Q: The target is a bacterial TfoX N-terminal domain-containing protein, with the sequence MSAKKTASAIPAAKLALYDRLLATDQGIERKGATIPYTSTNGKMFTYLSPTGDLRLRLPDEDRDAFMKKYRTKPVVQSDVVMKDWVGVPSALFARTAELKPYLAMSRAYAARLGTKKGPSATSSRPGRPPAARAPARRTTPSR

The starting binder is a nanobody, with the sequence QVQLVESGGGLVQPGRSLRLSCAASGYTGSFDIMAWYRQAPGKQRELVASIFLGSLTFYADSVKGRFTISRDNGKNTVYLQMNSLKPEDTAVYYCNVGDGDYWGQGTQVTVSS

Predicted structure:
């Protein structure tokens, strides 16, 4: 018999708090058949642990400020410190209005991490350099 | 632009092992969610294993203890180590990344005497 946890093992009250938080942002869809999470451009920005604890992804400075303000720690999963992720204390999880700006911050951060192209790949340069740039030597087979 | 190439499938005897690999290209950064699915003839595609954030893993009950998912964070490569293979593991195995956005073409695994 498998002891593997699923989304159905998460307390309904914690799922309800999560959905309440996510509803503060019109563009967010809760995903996940195994754990509930949110993502954009292939990058997660929130999830619930298998026991229903909320995790947030924040940039370094905001993560450090969050940990100091709420006296919380980086997420450790399977003996790996998960950089840029923090745990949300249970008392804070119920405070939706207080979490709303952090949710927005985490979504914006994840959007910068995931991209179809690099951060500056959308610009093209129409300028033509002077003719002294490239060798014009070409070999054309003729027969 | 994102391309996935699976490899490592083949024909093996029951009880043997295979290691599947899937390399993703055309994406800047790393995918947080990578998974393996399989589909046997006449059946629906099913999740075999998934890995979140390089460390949080989930397995179908039918493969738990025999299969191990892992990844190379630097190369957007996901692996499936398949030990103690059974005839019922026979299927086309697909890698999936980006929360379902990108699928590979599949690699056949056949477990037969």
């Amino acid at each position: 018999m498998s002891a593997k946890k699923t989304a159905s093992a998460i307390p309904a009250a914690k799922l309800a708090l999560y959905d309440r938080l996510l509803a503060t942002d019109q563009g967010i869809e809760r995903k996940g058949a195994t754990i509930p999470y949110t993502s954009t451009n292939g990058k997660m920005f929130t999830y619930l642990s298998p026991t229903g604890d909320l995790r947030l992804r924040l940039p370094d400075e905001d993560r450090d400020a969050f940990m100091k303000k709420y006296r919380t720690k980086p997420v450790v999963q399977s003996d790996v410190v998960m950089k840029d992720w923090v745990g949300v204390p249970s008392a804070l999880f119920a405070r939706t209005a207080e979490l709303k700006p952090y949710l927005a911050m985490s979504r914006a951060y994840a959007a910068r991490l995931g991209t179809k192209k690099g951060p500056s790949a959308t610009s093209s340069r129409p300028g033509r350099p002077p003719a002294a740039r490239a060798p014009a030597r070409r070999t054309t087979p003729s027969r | 632009q994102v391309q996935l190439v699976e490899s490592g499938g083949g024909l093996v005897q029951p009880g043997r092992s295979l290691r599947l690999s899937c390399a993703a290209s055309g994406y800047t950064g790393s995918f947080d969610i990578m998974a393996w699915y399989r589909q046997a003839p006449g059946k629906q595609r099913e999740l075999v294993a998934s890995i979140f954030l390089g460390s949080l893993t989930f397995y179908a009950d039918s493969v738990k203890g025999r299969f191990t998912i892992s990844r190379d964070n630097g190369k957007n490569t996901v692996y499936l180590q398949m030990n103690s293979l059974k005839p019922e593991d026979t299927a086309v195995y697909y890698c999936n990344v980006g929360d379902g956005d990108y699928w590979g073409q599949g690699t056949q695994v056949t477990v037969s005497s």

How does it sit?

A: All structures and outcomes here are computed, and none has been confirmed by experiment. With each chain numbered sequentially, the binder's CDR1 residue D32 forms salt bridges with target K43 and R57. Its CDR2 lays F52 and L53 on a largely hydrophobic surface around target M44, while D99 in CDR3 pairs with target K31.

Q: What does I33Y+S55Q do?

A: I33 in CDR1 rests on target Y37 and M44, and S55 in CDR2 on target V80. The variant comes out ahead in the prediction and becomes the running best. Y33 only grazes target Y37, but Q55 spans target Q77, V80 and M82. That longer reach may help, though the pose shifts and neither mutation is isolated.

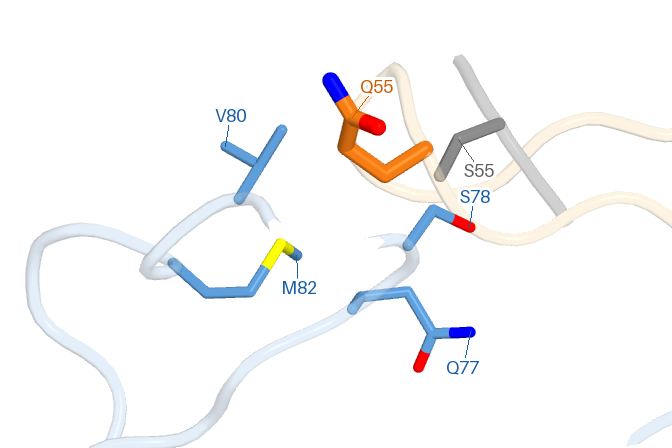
S55Q near target Q77, V80 and M82, with the old side chain gray, the new one orange and target residues blue. Only one of the repeated predictions is pictured each time, with dashes for its possible hydrogen bonds; the text follows the consensus of the predictions, so the two can differ.

Q: What about S50V+L53R?

A: In CDR2, S50 brushes target T34, while L53 nestles among target M44, Y47, M82 and W85. The prediction puts this far behind. The binder adopts a different pose, where V50 has no stable contact and R53 merely skims target G42. A charge probably suits leucine's hydrophobic patch poorly.

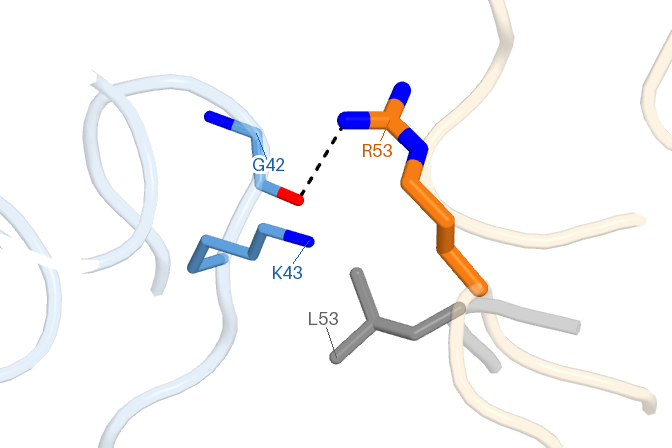
L53R with target G42 and K43, the old binder overlaid on the new pose.

Q: And D32N+L53W?

A: L53 occupies that patch. D32, besides its salt bridges, hydrogen-bonds to the backbone of target G42 and M44. This variant also falls far behind, and the prediction cannot place it reliably. Asparagine removes the charge facing target K43 and R57, and tryptophan adds bulk; either could be responsible.

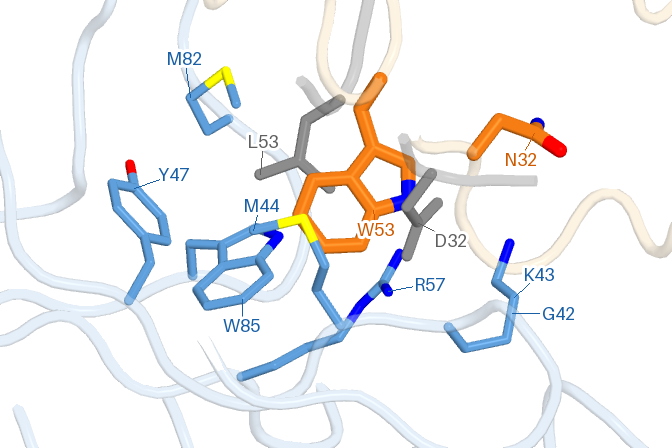
L53W and D32N overlaid on the earlier pose, near target K43, M44, R57 and W85.

Q: How does F52M+Q55V+F58N fare?

A: All lie in CDR2. F52 touches target I35, Y37 and M44; Q55 touches target Q77, V80 and M82; F58 touches target T34, I35 and P50. It comes out about level, so the running best stays. M52 and V55 keep the same partners, while N58 retains only target T34, adding a hydrogen bond. These exchanges may be mild or may offset one another.

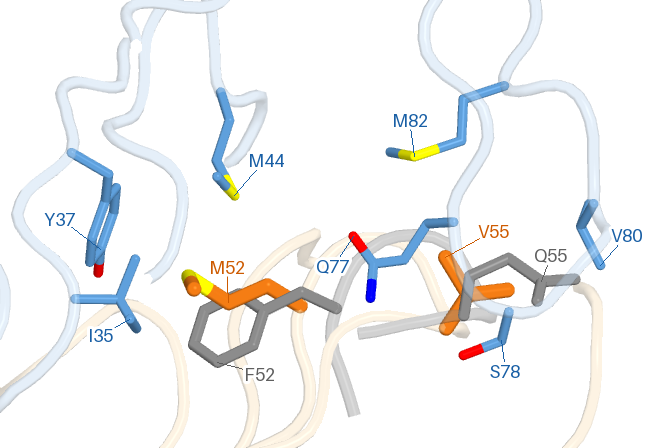
F52M and Q55V with target I35, Y37, M44, Q77, V80 and M82.

Q: What happens with T28Y+L53W?

A: T28 in CDR1 leans on target K117 and hydrogen-bonds to its backbone, and L53 sits in the hydrophobic patch. The pair comes out behind in the prediction. Y28 keeps the contact without the bond. W53 reaches the same residues as leucine, but the pose shifts, perhaps to accommodate its larger rings.

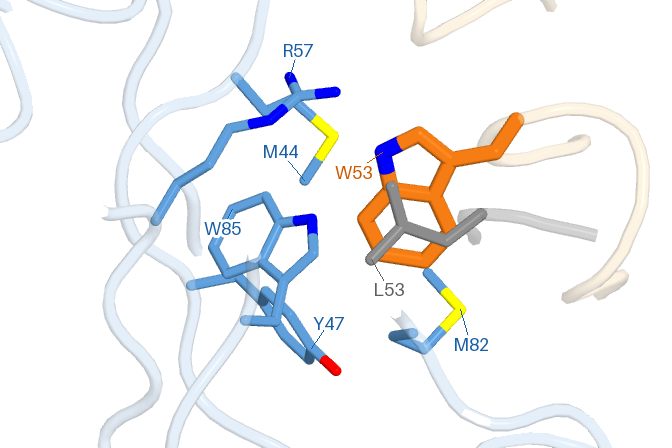
L53W among target M44, Y47, M82 and W85.

Q: And S30R+L53F?

A: S30 in CDR1 hydrogen-bonds to target K43 through both backbone and side chain, and L53 lies against target M44 and its neighbors. This too lands behind the running best. R30 keeps only the backbone bond and brings a positive charge near a lysine. F53 retains leucine's partners, though a flat ring may fit them less well.

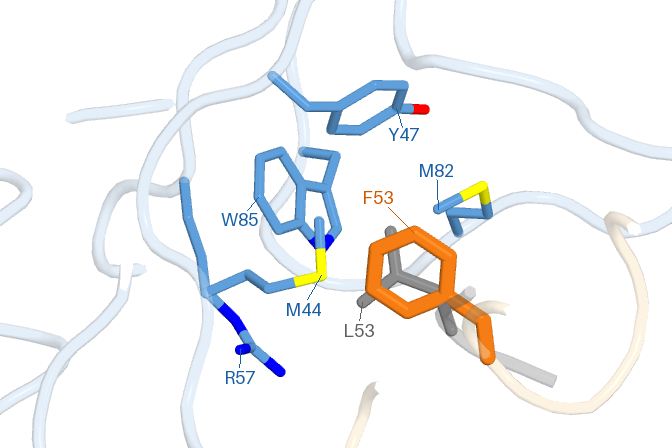
L53F beside target M44, Y47, M82 and W85.

Q: What comes of D32W+S50T+G100F?

A: D32 pairs with target K43 and R57, S50 grazes target T34, and G100 in CDR3 has no lasting contact. The variant comes out far behind, with no dependable predicted pose. Losing the aspartate is a plausible cause, as with D32N, although all three side chains also grow.

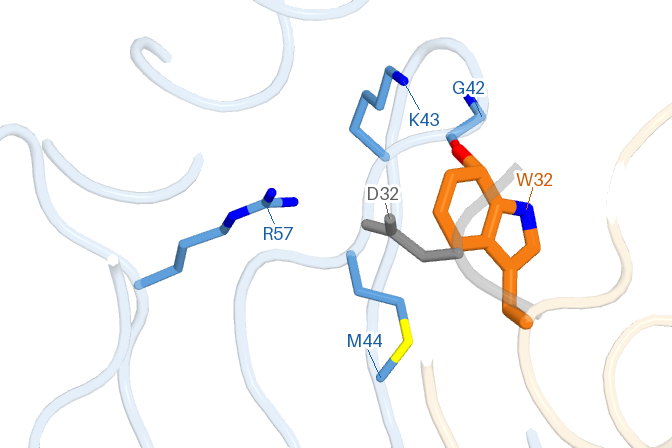
D32W with target G42, K43, M44 and R57.

Q: How about T28I+F52Y+Q55L?

A: T28 bonds to the backbone of target K117, F52 covers target I35, Y37 and M44, and Q55 meets target Q77, V80 and M82. The prediction puts this ahead, and all three carry forward. I28 still touches target K117, Y52 keeps phenylalanine's partners, and L55 settles on target V80 and M82, which should suit a nonpolar side chain. In the shifted pose, binder D101 gains a salt bridge to target K31. No single mutation can take the credit.

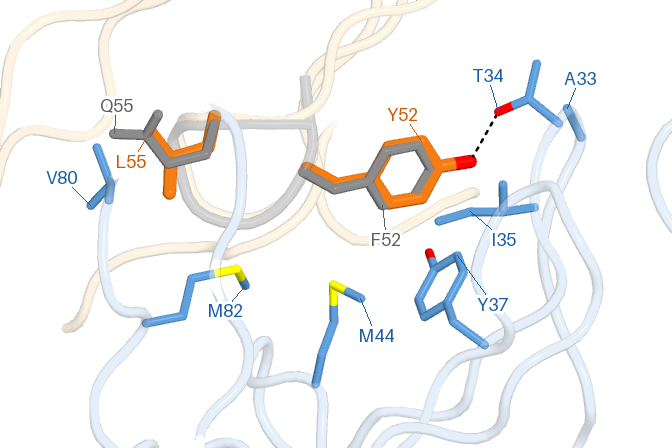
F52Y and Q55L with target I35, Y37, M44, V80 and M82.

Q: What does Y27W+Y52A+D99M do?

A: Y27 in CDR1 hydrogen-bonds to the backbone of target N41 and G114, and Y52 covers target I35, Y37 and M44. D99 touches target K31 and bonds to target Y37 and the G32 backbone. The variant comes out behind. W27 simply rests on target N41, A52 reaches only target M44, and M99 moves to target N41 and G42. Binder D101 loses its salt bridge too, so reduced packing and polar pairing probably both count.

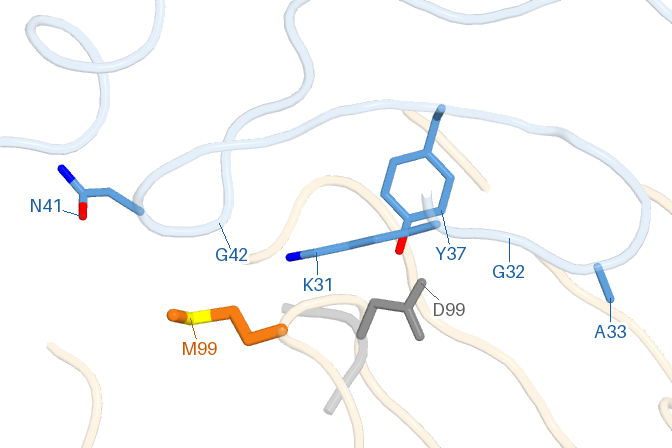
D99M near target K31, Y37, N41 and G42.

Q: And G26R+S30Q+F58W?

A: G26 in CDR1 has no regular partner, S30 bonds to target K43, and F58 lies on target T34 and I35. In the prediction, this trails the running best. R26 finds no partner either, Q30 bonds to target K43 through its backbone, and W58 keeps only target T34. The larger side chains may displace the binder, whose D101 salt bridge disappears.

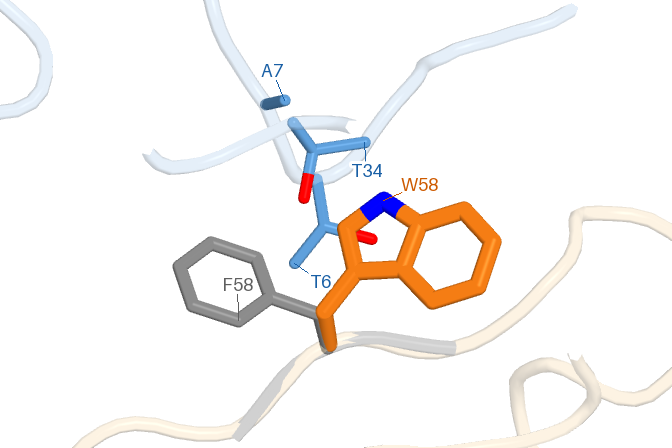
F58W with target T6, A7 and T34, the old binder overlaid on the new pose.

Q: Where does Y27D+S30G+L53P land?

A: Y27 bonds to the backbone of target N41 and G114, S30 bonds to target K43, and L53 fills the hydrophobic patch. It lands behind in the prediction. D27 and G30 make only glancing contacts, and P53 keeps just target M44. Proline probably leaves the patch underfilled and may bend CDR2, since binder L55 and L56 also lose contacts.

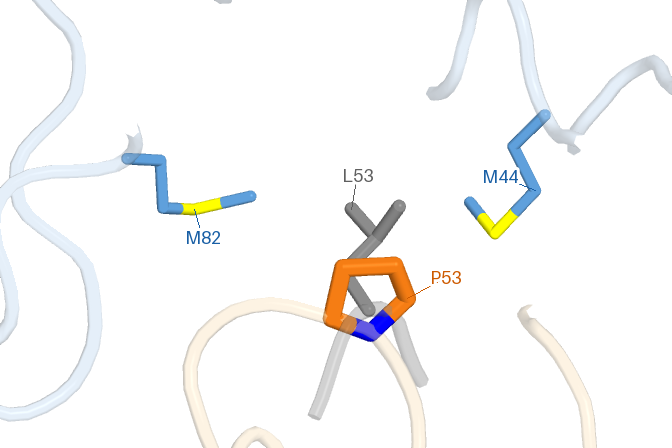
L53P with target M44 and M82, the old binder overlaid on the new pose.

Q: What about L55V+D99E?

A: L55 rests on target V80 and M82, and D99 engages target K31, G32 and Y37. The prediction has this roughly even with the running best, which stands. V55 keeps both partners and adds target Q77. E99 trades the old hydrogen bonds for a salt bridge and backbone bond to target K31 and a bond to target S39. Preserving each side chain's character likely explains the tolerance.

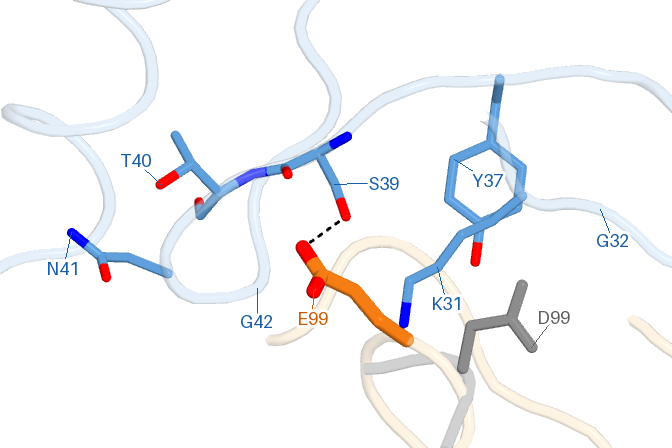
D99E near target K31, G32, Y37 and S39.

Q: And Y52R+D99G?

A: Y52 lies over target I35, Y37 and M44, while D99 sits against target K31 and Y37. The variant drops far behind, and its predicted placement is uncertain. Arginine would put a charge on a hydrophobic surface, and glycine removes the acid beside a lysine, so both are plausible liabilities.

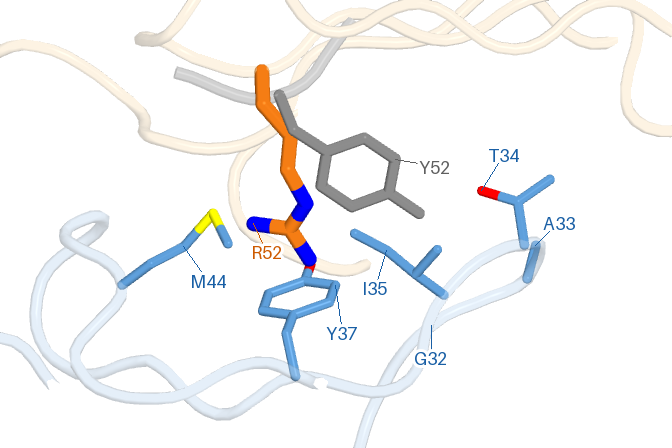
Y52R overlaid on the earlier pose, near target I35, Y37 and M44.

Q: What follows from Y27M+F31Y?

A: In CDR1, Y27 bonds to the backbone of target N41 and G114, and F31 rests on target G42. This comes out ahead in the prediction and is the new running best. M27 has no consistent contact, and Y31 still rests on target G42, so their own contacts don't explain the gain. The shifted pose, which restores binder S30's backbone bond to target K43, may contribute.

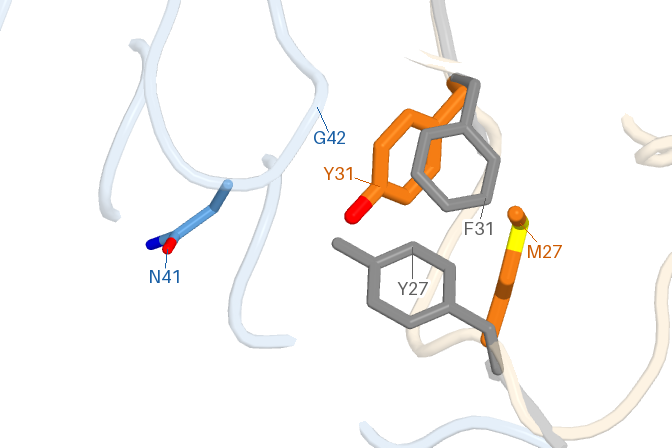
Y27M and F31Y with target N41 and G42, the old binder overlaid on the new pose.

Q: How does Y52L+L53Y compare?

A: Y52 now hydrogen-bonds to the backbone of target T34 as well as covering target I35, Y37 and M44, and L53 holds its usual patch. The prediction places the pair behind. L52 loses that bond. Y53 bonds to target D84 and the K83 backbone but leaves target Y47, while binder F58 slips off target I35 and P50. The new bonds apparently fail to offset a poorer fit.

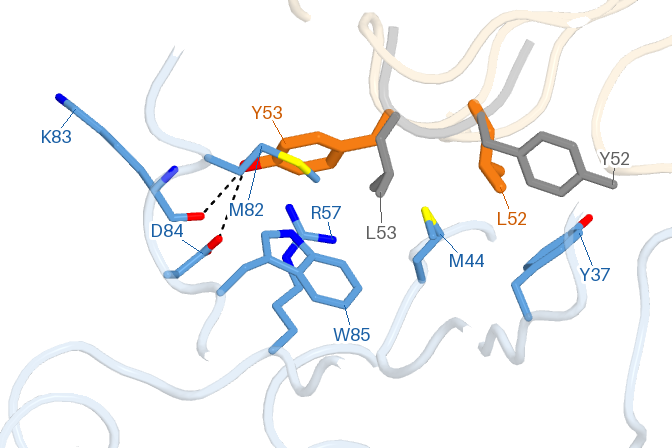
L53Y and Y52L with target Y37, M44, M82, K83, D84 and W85.

Q: And Y31F+Y52L+L56I?

A: Y31 touches target G42, Y52 spans target T34, I35, Y37 and M44, and L56 in CDR2 meets target Y47 and Q77. This variant comes out behind as well. F31 and I56 keep their partners, but L52 holds only target Y37 and M44. Binder F58 again loses target I35 and P50, suggesting that tyrosine at 52 helps seat its neighbor.

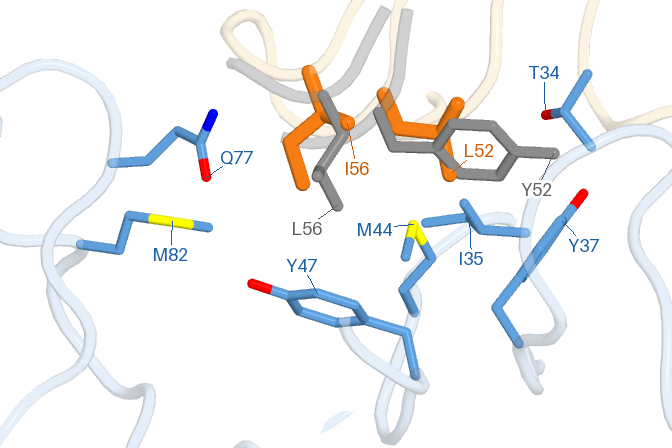
Y52L and L56I with target I35, Y37, M44, Y47 and Q77.

Q: What does Y31L+Y33E do?

A: Flanking binder D32, Y31 rests on target G42 and Y33 on target Y37. The result is far behind in the prediction, without a trustworthy pose. Removing both rings and adding a charge may unsettle the stretch that presents D32, though no contacts are available to check this.

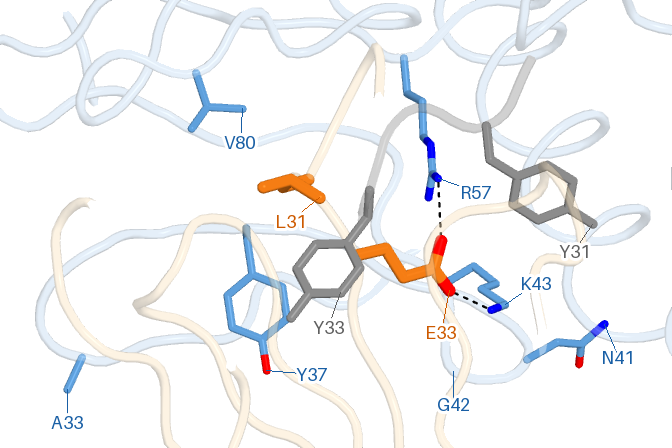
Y33E and Y31L near target Y37, G42, K43 and R57.

Q: What about S50K+Y52F?

A: S50 brushes target T34, whose backbone hydrogen-bonds with Y52. The variant comes out far behind. K50 still only brushes that residue, and F52 loses the bond, while binder G98 and D99 lose bonds to target K31 and the G32 backbone, respectively. Phenylalanine served at 52 in earlier designs, so lysine may be the larger problem, but that is not isolated.

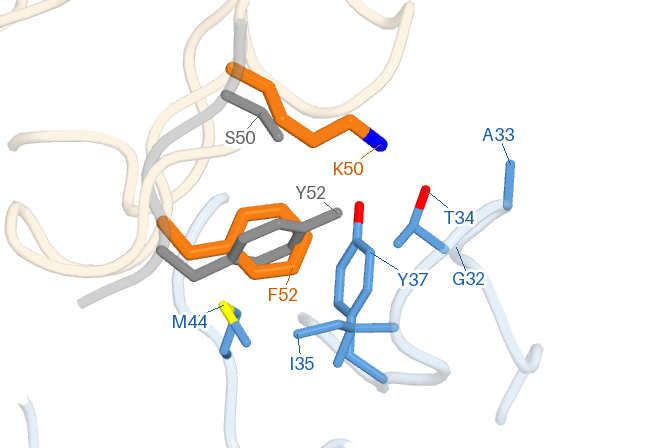
Y52F and S50K near target G32, T34, I35, Y37 and M44.

Q: Which design is best overall?

A: The one combining Y27M+T28I+F31Y+I33Y+F52Y+S55L, which comes out far ahead of the start, with a confidently predicted interface. Its sequence is QVQLVESGGGLVQPGRSLRLSCAASGMIGSYDYMAWYRQAPGKQRELVASIYLGLLTFYADSVKGRFTISRDNGKNTVYLQMNSLKPEDTAVYYCNVGDGDYWGQGTQVTVSS

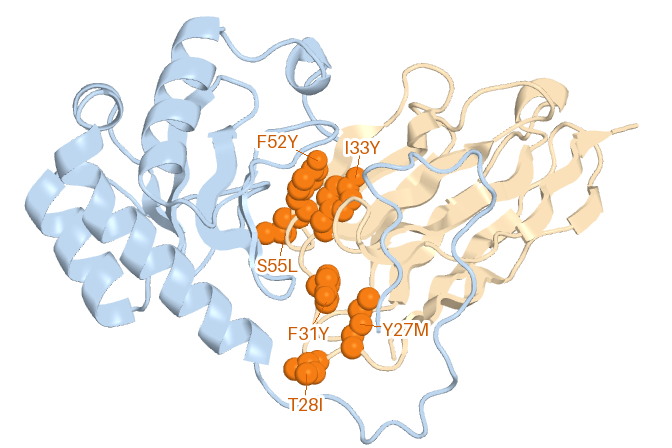
The final complex, with the target pale blue, the binder pale orange and side chains that differ from the start as orange spheres.

Q: What does this target want from a binder?

A: The predictions favor a nonpolar CDR2 flanked by acids. Leucine at binder position 53 suits target M44, Y47, M82 and W85, and tyrosine at 52 covers target I35, Y37 and M44 while bonding to the T34 backbone. Leucine or valine serves at 55, with L56 and F58 extending the contact. In CDR1, the predictions favor aspartate at 32 facing target K43 and R57, with serine at 30 and tyrosines on either side of the aspartate. In CDR3, aspartate or glutamate at 99, together with D101, suits target K31.

They argue against positive charge at 52 or 53, rings or proline at 53, removing the acid at 32 or 99, and enlarging S50. Because every variant combines mutations, these preferences are inferred from patterns across them.